# Mutating a minibinder against SlyD

The target is the bacterial FKBP-type peptidyl-prolyl cis-trans isomerase SlyD.

Target sequence: MSVISQDKYVCLEYRLTLENGEFIRGSAEKPERLVFVAGCGEVLPGLERRLWGLSPEQGLVKFVVPYQEAFGAYDPDNVQVWSKKRFASDIELQVGQKVLPSFLPFPPEHPLVIKEVRQDSVVLDLNHPLSDQDLYYEVKVLEVRDAAPEELIQLKQCHSCREGTDEED

Starting binder: MLTPKERRYIEAIERALRELREYFRREGRPNGLERVLLRAIEEGKTPEEAFQRLLKALFEAAEQRGISWKLFWKIVPLYEEVQ

A model of the two together, with the target as the first chain:
């Protein structure tokens, strides 16, 4: 039975909550599935470190990823001032309102929050919504196996592209 | 033959991928998002749709995987410039 280690294909189920019990991923009734190749930067480093060495044999595993290893501390320097012209003219801009610039081609799941409205501009908070939050994981590893060649080929192409863009290549 | 605007979208996508690679280089960790973003780009039927899918995939990764929100907002202007 393989354990989570470099270049392993991993399939797991998980629930992610905040300290207050709020579900971010999954629900009390149903976990969420996550599939990735280990050691390749596809998931949070803090999460991956705590998954390392696990296999289906561990059953349900619980751990906390502190915010420093997740989405980080809230940073006041991530607050920006944008022109109101970047937003649709028919939208009334108010403090606390979630907005998206009009030029983006899709509504994001977690739009920007207005902190202040000025005459010709708005102050936006660009921090990740989960800044300062410890992440509470419940994980059940379902499968660990050697990644298939096509799974690794795609990752190696990305690695080669990174090296190919450096002047050292 | 690509139209001039289609070529500009392709160039903007290439710039976005370079920004992504530089971000992970400075962070000192593997660029695990490139696979996801390249898949999103391949699903686009036009260069514009490809960039839209790249932005959507990058935004979702920023929300879920803890990559820098700053990277998303650094790439967004590349799309805006082609508009």
């Amino acid at each position: 039975m393989s354990v989570i280690s470099q270049d392993k294909y991993v399939c797991l189920e998980y629930r992610l909550t905040l300290e207050n019990g709020e579900f971010i991923r999954g629900s009390a009734e149903k976990p969420e599935r996550l599939v990735f190749v280990a050691g390749c930067g596809e998931v949070l480093p803090g999460l991956e470190r705590r998954l390392w060495g696990l296999s289906p044999e561990q059953g349900l595993v619980k751990f906390v990823v502190p915010y420093q290893e997740a989405f980080g501390a809230y940073d006041p320097d991530n607050v920006q001032v944008w022109s109101k012209k970047r937003f649709a003219s028919d939208i009334e801009l108010q403090v606390g309102q979630k907005v998206l610039p009009s030029f983006l081609p899709f509504p994001p799941e977690h739009p920007l929050v207005i902190k202040e409205v000025r005459q010709d501009s708005v102050v936006l908070d660009l921090n990740h919504p989960l800044s300062d939050q410890d992440l509470y994981y419940e994980v059940k590893v379902l499968e660990v196996r050697d990644a298939a060649p096509e799974e690794l080929i795609q990752l190696k192409q990305c690695h080669s592209c990174r090296e190919g863009t450096d002047e050292e290549d | 033959m690509l139209t001039p605007k289609e070529r500009r979208y392709i160039e903007a996508i290439e710039r976005a991928l370079r920004e992504l690679r530089e971000y992970f280089r400075r962070e000192g960790r593997p660029n695990g998002l490139e696979r996801v973003l390249l898949r999103a780009i391949e699903e686009g039927k036009t260069p514009e749709e490809a960039f839209q899918r790249l932005l959507k995939a990058l935004f979702e990764a920023a929300e879920q995987r803890g990559i820098s929100w700053k990277l998303f907002w650094k790439i967004v202007p590349l799309y805006e410039e082609v508009q």

Every structure and effect here is a computed prediction, unconfirmed by experiment.

## Step 1: Leu55→Tyr and Glu63→Lys

Problem: In binder helix 3, Leu55 rests against target Phe106, and Glu63 lies near the like-charged target Glu109. Would these mutations disrupt binding?

Solution: Yes, predicted binding suffers, so the starting design remains our reference, the best so far. The variant cannot be placed reliably, so contacts cannot say which mutation is responsible.

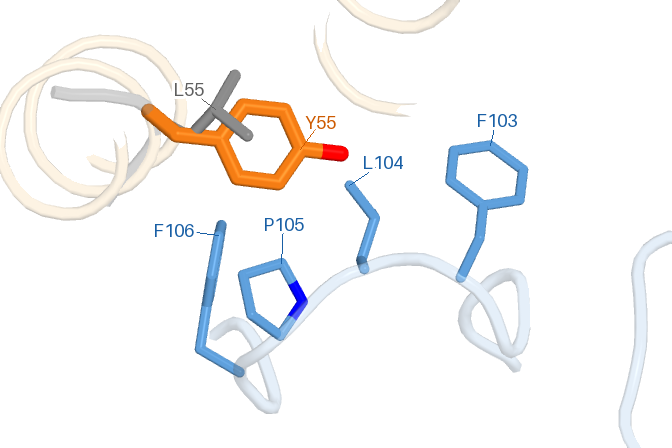
Leu55→Tyr overlaid on the reference pose, with the old side chain gray, the new one orange and target Phe103 through Phe106 blue. In every panel, a dashed line is a polar contact in that particular model; the text counts only contacts that most of the models share.

## Step 2: Arg65→Ile

Problem: Arg65, in binder helix 3, touches target Glu42 and hydrogen-bonds to its backbone. Could isoleucine give a tighter hold?

Solution: No, the modelled hold stays similar, and the reference stands. The binder shifts, Ile65 meets target Val43, and binder Arg29 leaves target Pro45. New nonpolar contact may offset the losses.

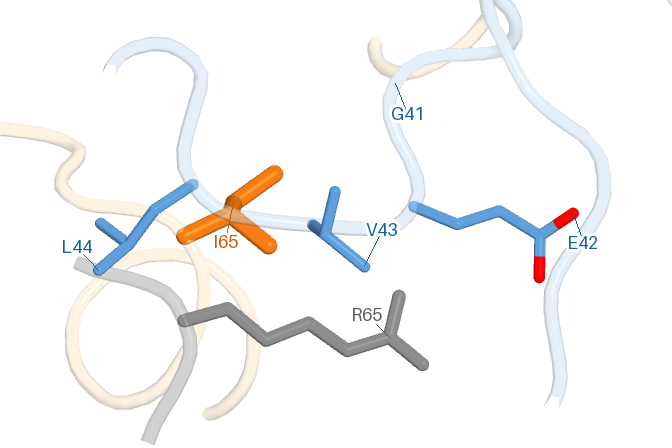
Arg65→Ile beside target Glu42 and Val43.

## Step 3: Trp69→His and Trp73→Asp

Problem: In binder helix 4, Trp69 touches target His128, while Trp73 nestles among target Trp82, Pro101, Leu112 and Leu126. If these mutations were the only differences, would binding remain the same?

Solution: No, it is predicted to decrease, and both are discarded. No dependable pose emerges. Putting charge into a hydrophobic pocket is plausibly costly, though His69 may contribute.

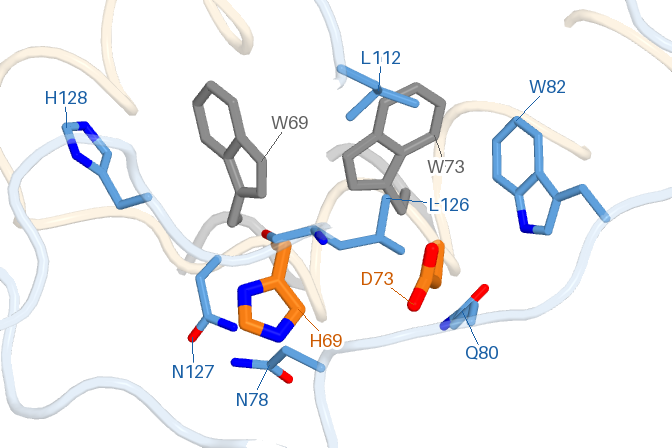
Trp69→His and Trp73→Asp overlaid on the reference pose near target Trp82, Leu112 and His128.

## Step 4: Arg35→Leu and Lys70→Glu

Problem: Binder Arg35 (helix 2) and Lys70 (helix 4) form salt bridges with target Glu42 and Asp75, respectively. Would this pair of mutations disrupt binding?

Solution: Yes, computed binding weakens, and we keep the reference. The binder's placement is uncertain, but removing positive charges opposite acidic residues is a possible cause.

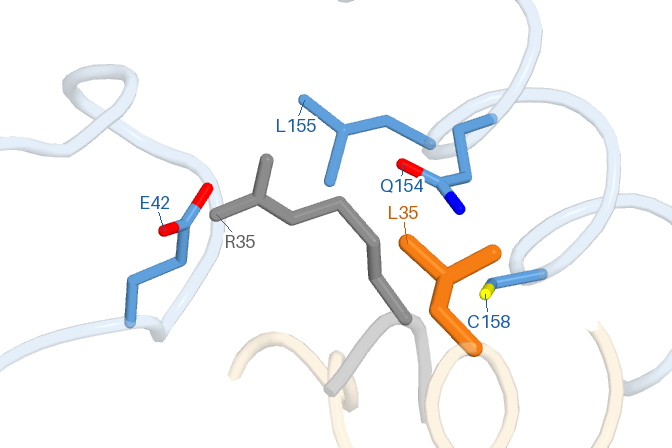
Arg35→Leu overlaid on the reference pose near target Glu42 and Gln154.

## Step 5: Phe59→Leu and Arg65→Asp

Problem: In binder helix 3, Phe59 contacts target Phe106, and Arg65 contacts target Glu42. Could these replacements tighten the hold?

Solution: No, a looser hold is expected, so neither stays. Without a trustworthy pose, we can only suspect lost aromatic packing or repulsion between Asp65 and target Glu42.

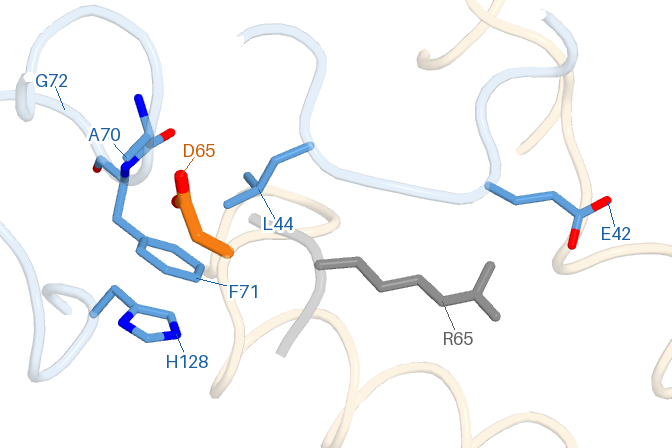
Arg65→Asp overlaid on the reference pose near target Glu42 and Phe71.

## Step 6: Leu38→Arg and Glu63→Met

Problem: Binder Leu38, in helix 2, has no lasting target contact, and Glu63 still sits near target Glu109. With only these changes, would binding remain the same?

Solution: No, it is predicted to increase, and this becomes the reference. Arg38 reaches target Gln157. Met63 lies against target Pro129, and its backbone hydrogen-bonds to target His128. Binder Leu55 gains target Pro105, while binder Phe72 loses target Phe106. Added packing and reduced repulsion may both help.

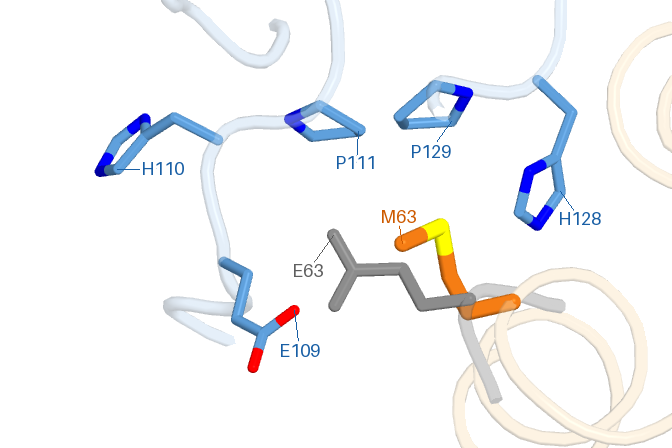
Glu63→Met beside target Glu109, His128 and Pro129.

## Step 7: Asn31→Asp and Glu80→Gln

Problem: Binder loop residue Asn31 grazes target Cys158 and His159. Glu80, in binder helix 4, forms a salt bridge with target Arg86 and touches target Phe103. Would these mutations disrupt binding?

Solution: Yes, modelled binding declines, and both are dropped. In a shifted pose, Asp31 finds no steady partner, while Gln80 keeps target Phe103 but loses the bridge. That loss may matter, although other contacts also rearrange.

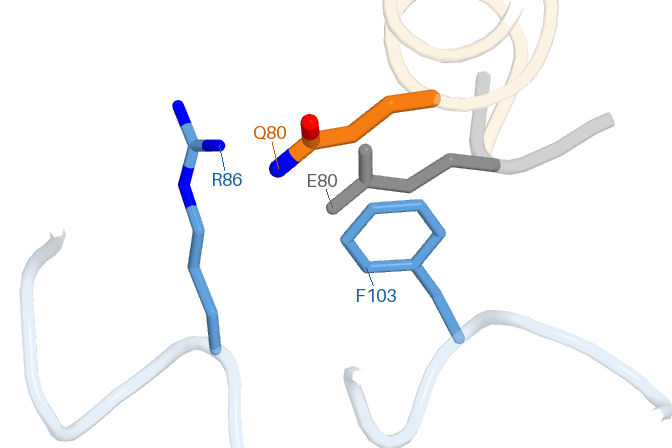
Glu80→Gln beside target Arg86 and Phe103.

## Step 8: Phe59→Tyr and Val76→Ala

Problem: Binder Phe59 now contacts target Phe106 and Pro108, while Val76, in binder helix 4, contacts target Phe103 and Leu104. Could this pair give a tighter hold?

Solution: Yes, the predicted hold is tighter, and both enter the reference. Tyr59 keeps the ring's packing and adds hydrogen bonds to the backbone of target Glu109 and His110. Ala76 only brushes its former partners, but binder Phe72 regains target Phe106. The new hydroxyl is a plausible cause, though it is not tested alone.

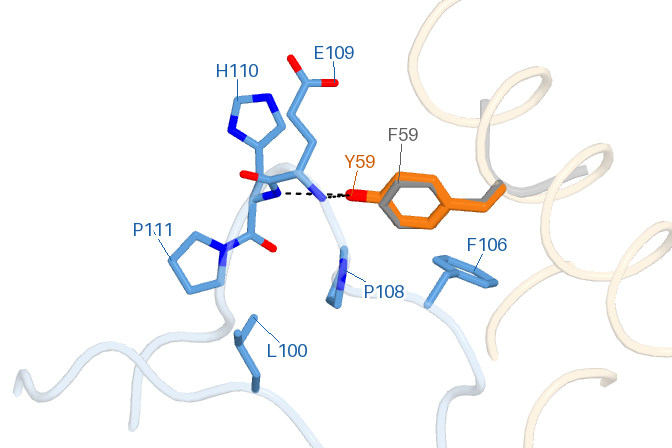
Phe59→Tyr beside target Phe106, Pro108, Glu109 and His110.

## Step 9: Trp69→Tyr

Problem: Binder Trp69 now hydrogen-bonds to the backbone of target Leu126 and touches target Asn127 and His128. If tyrosine were the only difference, would binding remain the same?

Solution: No, computed binding increases, giving a new reference. Tyr69 loses the hydrogen bond but lies against target Leu126, Asn127 and His128, and binder Trp73 gains target Leu104. The smaller ring probably fits this loop better.

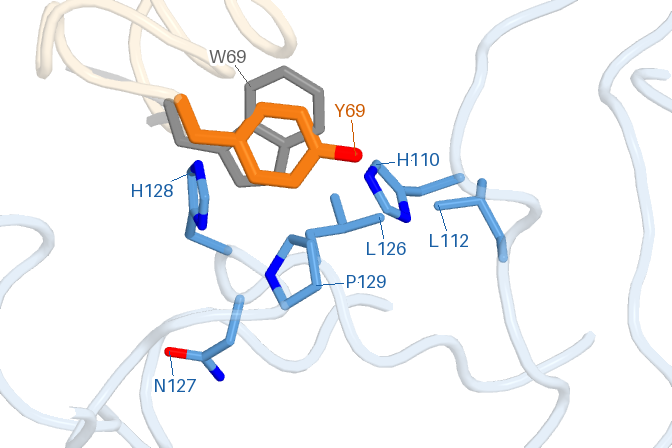
Trp69→Tyr beside target Leu126, Asn127 and His128.

## Step 10: Met63→Glu

Problem: Binder Met63 sits against target His110, His128 and Pro129. Would restoring glutamate disrupt binding?

Solution: Yes, predicted binding falls, so methionine stays. Glu63 hydrogen-bonds to target His110, but loses target Pro129 and brings negative charge near target Glu109. Binder Pro30 and Ala62 lose contacts too. This single change suggests that nonpolar packing here outweighs an extra hydrogen bond.

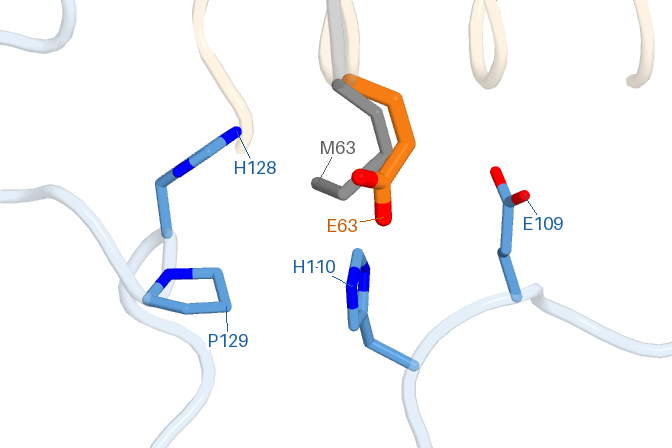
Met63→Glu beside target Glu109, His110 and Pro129.

## Step 11: Gln64→Arg

Problem: Gln64, in binder helix 3, skims target Arg25, Leu44 and Phe71. Could arginine tighten the hold?

Solution: No, the expected hold is similar, and the reference is unchanged. Arg64 forms a salt bridge with target Glu32 but also presses against the positive target Arg25, so attraction and repulsion may cancel.

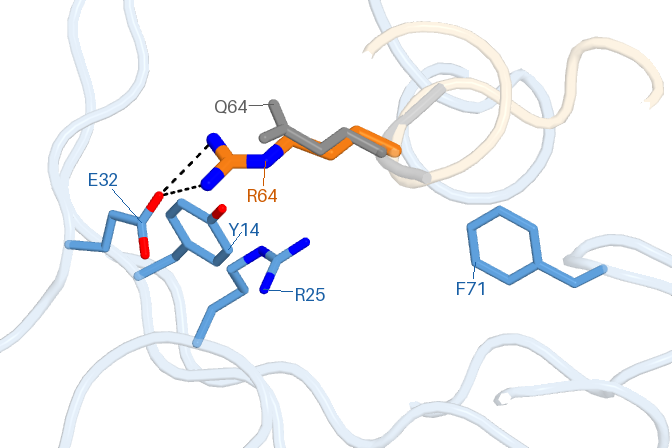
Gln64→Arg beside target Arg25 and Glu32.

## Step 12: Arg35→Tyr and Arg65→Ala

Problem: Binder Arg35 now only grazes target Gln154, Leu155 and Cys158, while binder Arg65 lies along target Glu42 and Val43. With just these mutations, would binding remain the same?

Solution: No, it decreases in the prediction, and neither is kept. The binder shifts, with Tyr35 meeting target Gln154 and Ala65 meeting target Phe71. Alanine may be too short to cover the patch that arginine leaves.

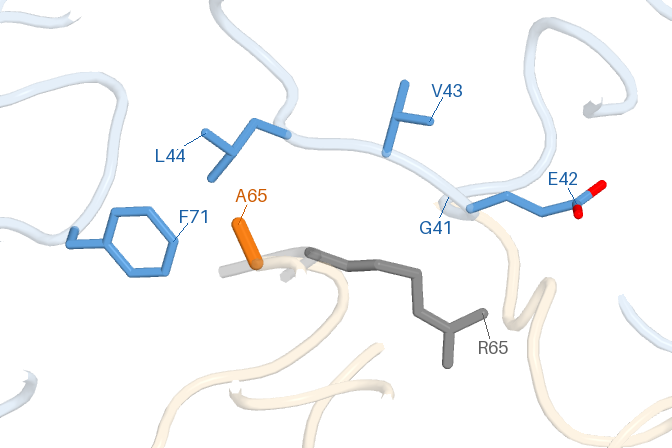
Arg65→Ala beside target Glu42, Val43 and Phe71.

## Step 13: Pro30→Phe and Met63→Glu

Problem: Binder loop residue Pro30 touches target Cys40, Gly41 and Cys161, and binder Met63 touches target His110, His128 and Pro129. Would replacing both disrupt binding?

Solution: Yes, modelled binding weakens, and the reference stands. The pose moves, Phe30 takes over target Pro45 from binder Arg29, and Glu63 again lacks target Pro129. Glutamate alone is unfavorable in step 10, so the role of Phe30 is unclear.

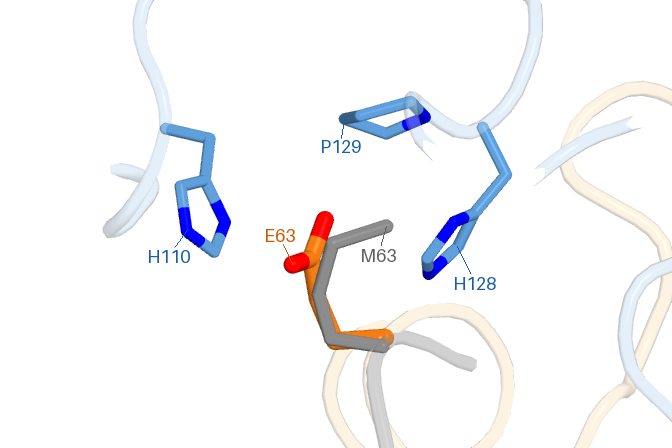
Met63→Glu beside target His110, His128 and Pro129.

## Step 14: Arg35→His and Tyr59→Ala

Problem: Binder Arg35 lightly contacts the target helix around Gln154, while binder Tyr59 packs and hydrogen-bonds along the target loop from Phe106 to His110. Could these mutations give a tighter hold?

Solution: No, the predicted hold is far looser, and both are rejected. In a shifted pose, His35 just brushes target His159, and Ala59 retains only target Phe106. Losing tyrosine's ring and hydroxyl probably dominates, although the pair cannot prove it.

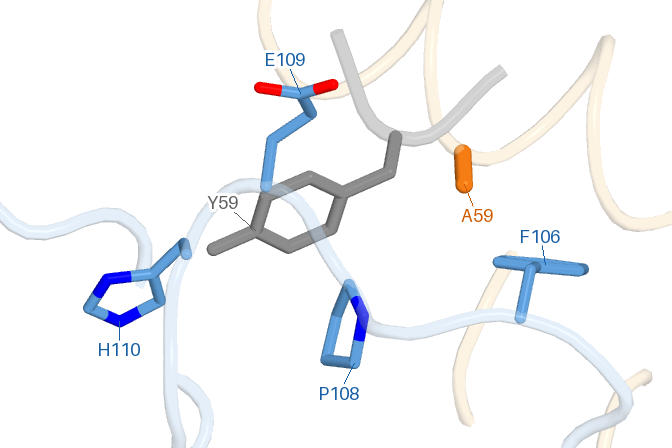
Tyr59→Ala beside target Phe106, Pro108, Glu109 and His110.

## Step 15: Arg25→Tyr and Arg39→Ser

Problem: The binder's own Arg25 (helix 1) touches target Thr165, and its Arg39 (helix 2) scarcely reaches target Gln154. If only these changed, would binding remain the same?

Solution: Yes, computed binding is about the same, so we keep the reference. Neither new residue makes steady contact, and binder Pro30 leaves target Cys40 and Gly41. These contacts seem to contribute little.

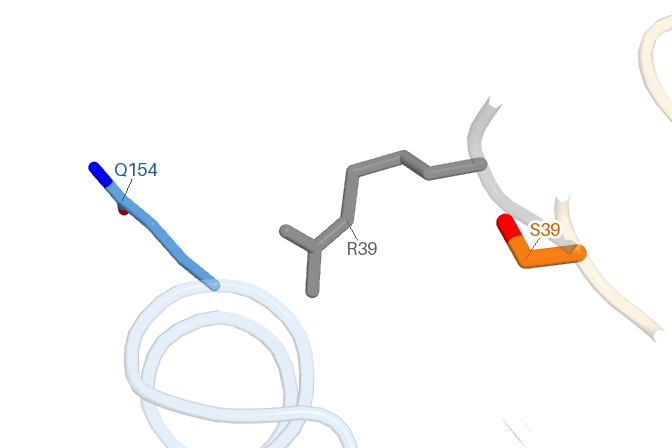
Arg39→Ser beside target Gln154.

## Step 16: Arg35→Phe and Arg65→Lys

Problem: Binder Arg35 skims the target helix around Gln154, and binder Arg65 covers target Glu42 and Val43. Would these replacements disrupt binding?

Solution: No, predicted binding looks undisturbed, and the reference stays. Phe35 rests on target Gln154, Lys65 keeps arginine's partners, and binder Arg29 hydrogen-bonds to the backbone of target Gly41. Lysine's long chain likely fills the same role as arginine's.

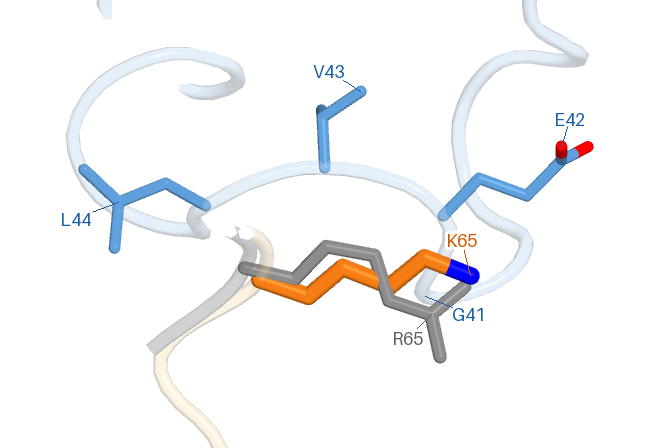
Arg65→Lys beside target Glu42 and Val43.

## What SlyD wants from a binder

The best design comes from step 9 and carries Leu38→Arg, Phe59→Tyr, Glu63→Met, Trp69→Tyr and Val76→Ala. It is predicted to bind far better than the start, with a confidently modelled interface.

Final binder: MLTPKERRYIEAIERALRELREYFRREGRPNGLERVLRRAIEEGKTPEEAFQRLLKALYEAAMQRGISYKLFWKIAPLYEEVQ

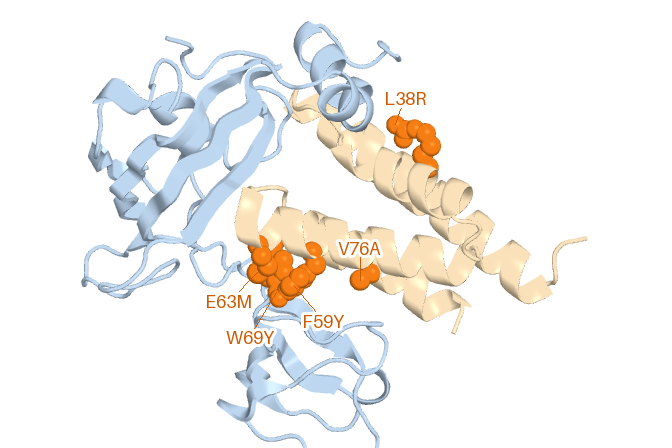
The final complex, with the target pale blue, the binder pale orange and side chains that differ from the start as orange spheres.

The predictions favor aromatic and nonpolar side chains on binder helices 3 and 4, set mainly against target loops. Position 59 suits tyrosine, with its ring on target Phe106 and Pro108 and its hydroxyl reaching the nearby backbone. Position 63 prefers methionine to glutamate against target His110, His128 and Pro129, and position 69 prefers tyrosine to tryptophan.

Less certainly, since the evidence comes from paired mutations, they favor keeping binder Trp73 in its hydrophobic pocket and binder Glu80 opposite target Arg86. Binder position 65 accepts arginine, lysine or isoleucine, while positions 25, 39 and 64 tolerate the replacements tried.

On the binder, the predictions argue against glutamate at 63 and, more tentatively, against aspartate at 65 or 73, glutamate at 70, and alanine at 59 or 65.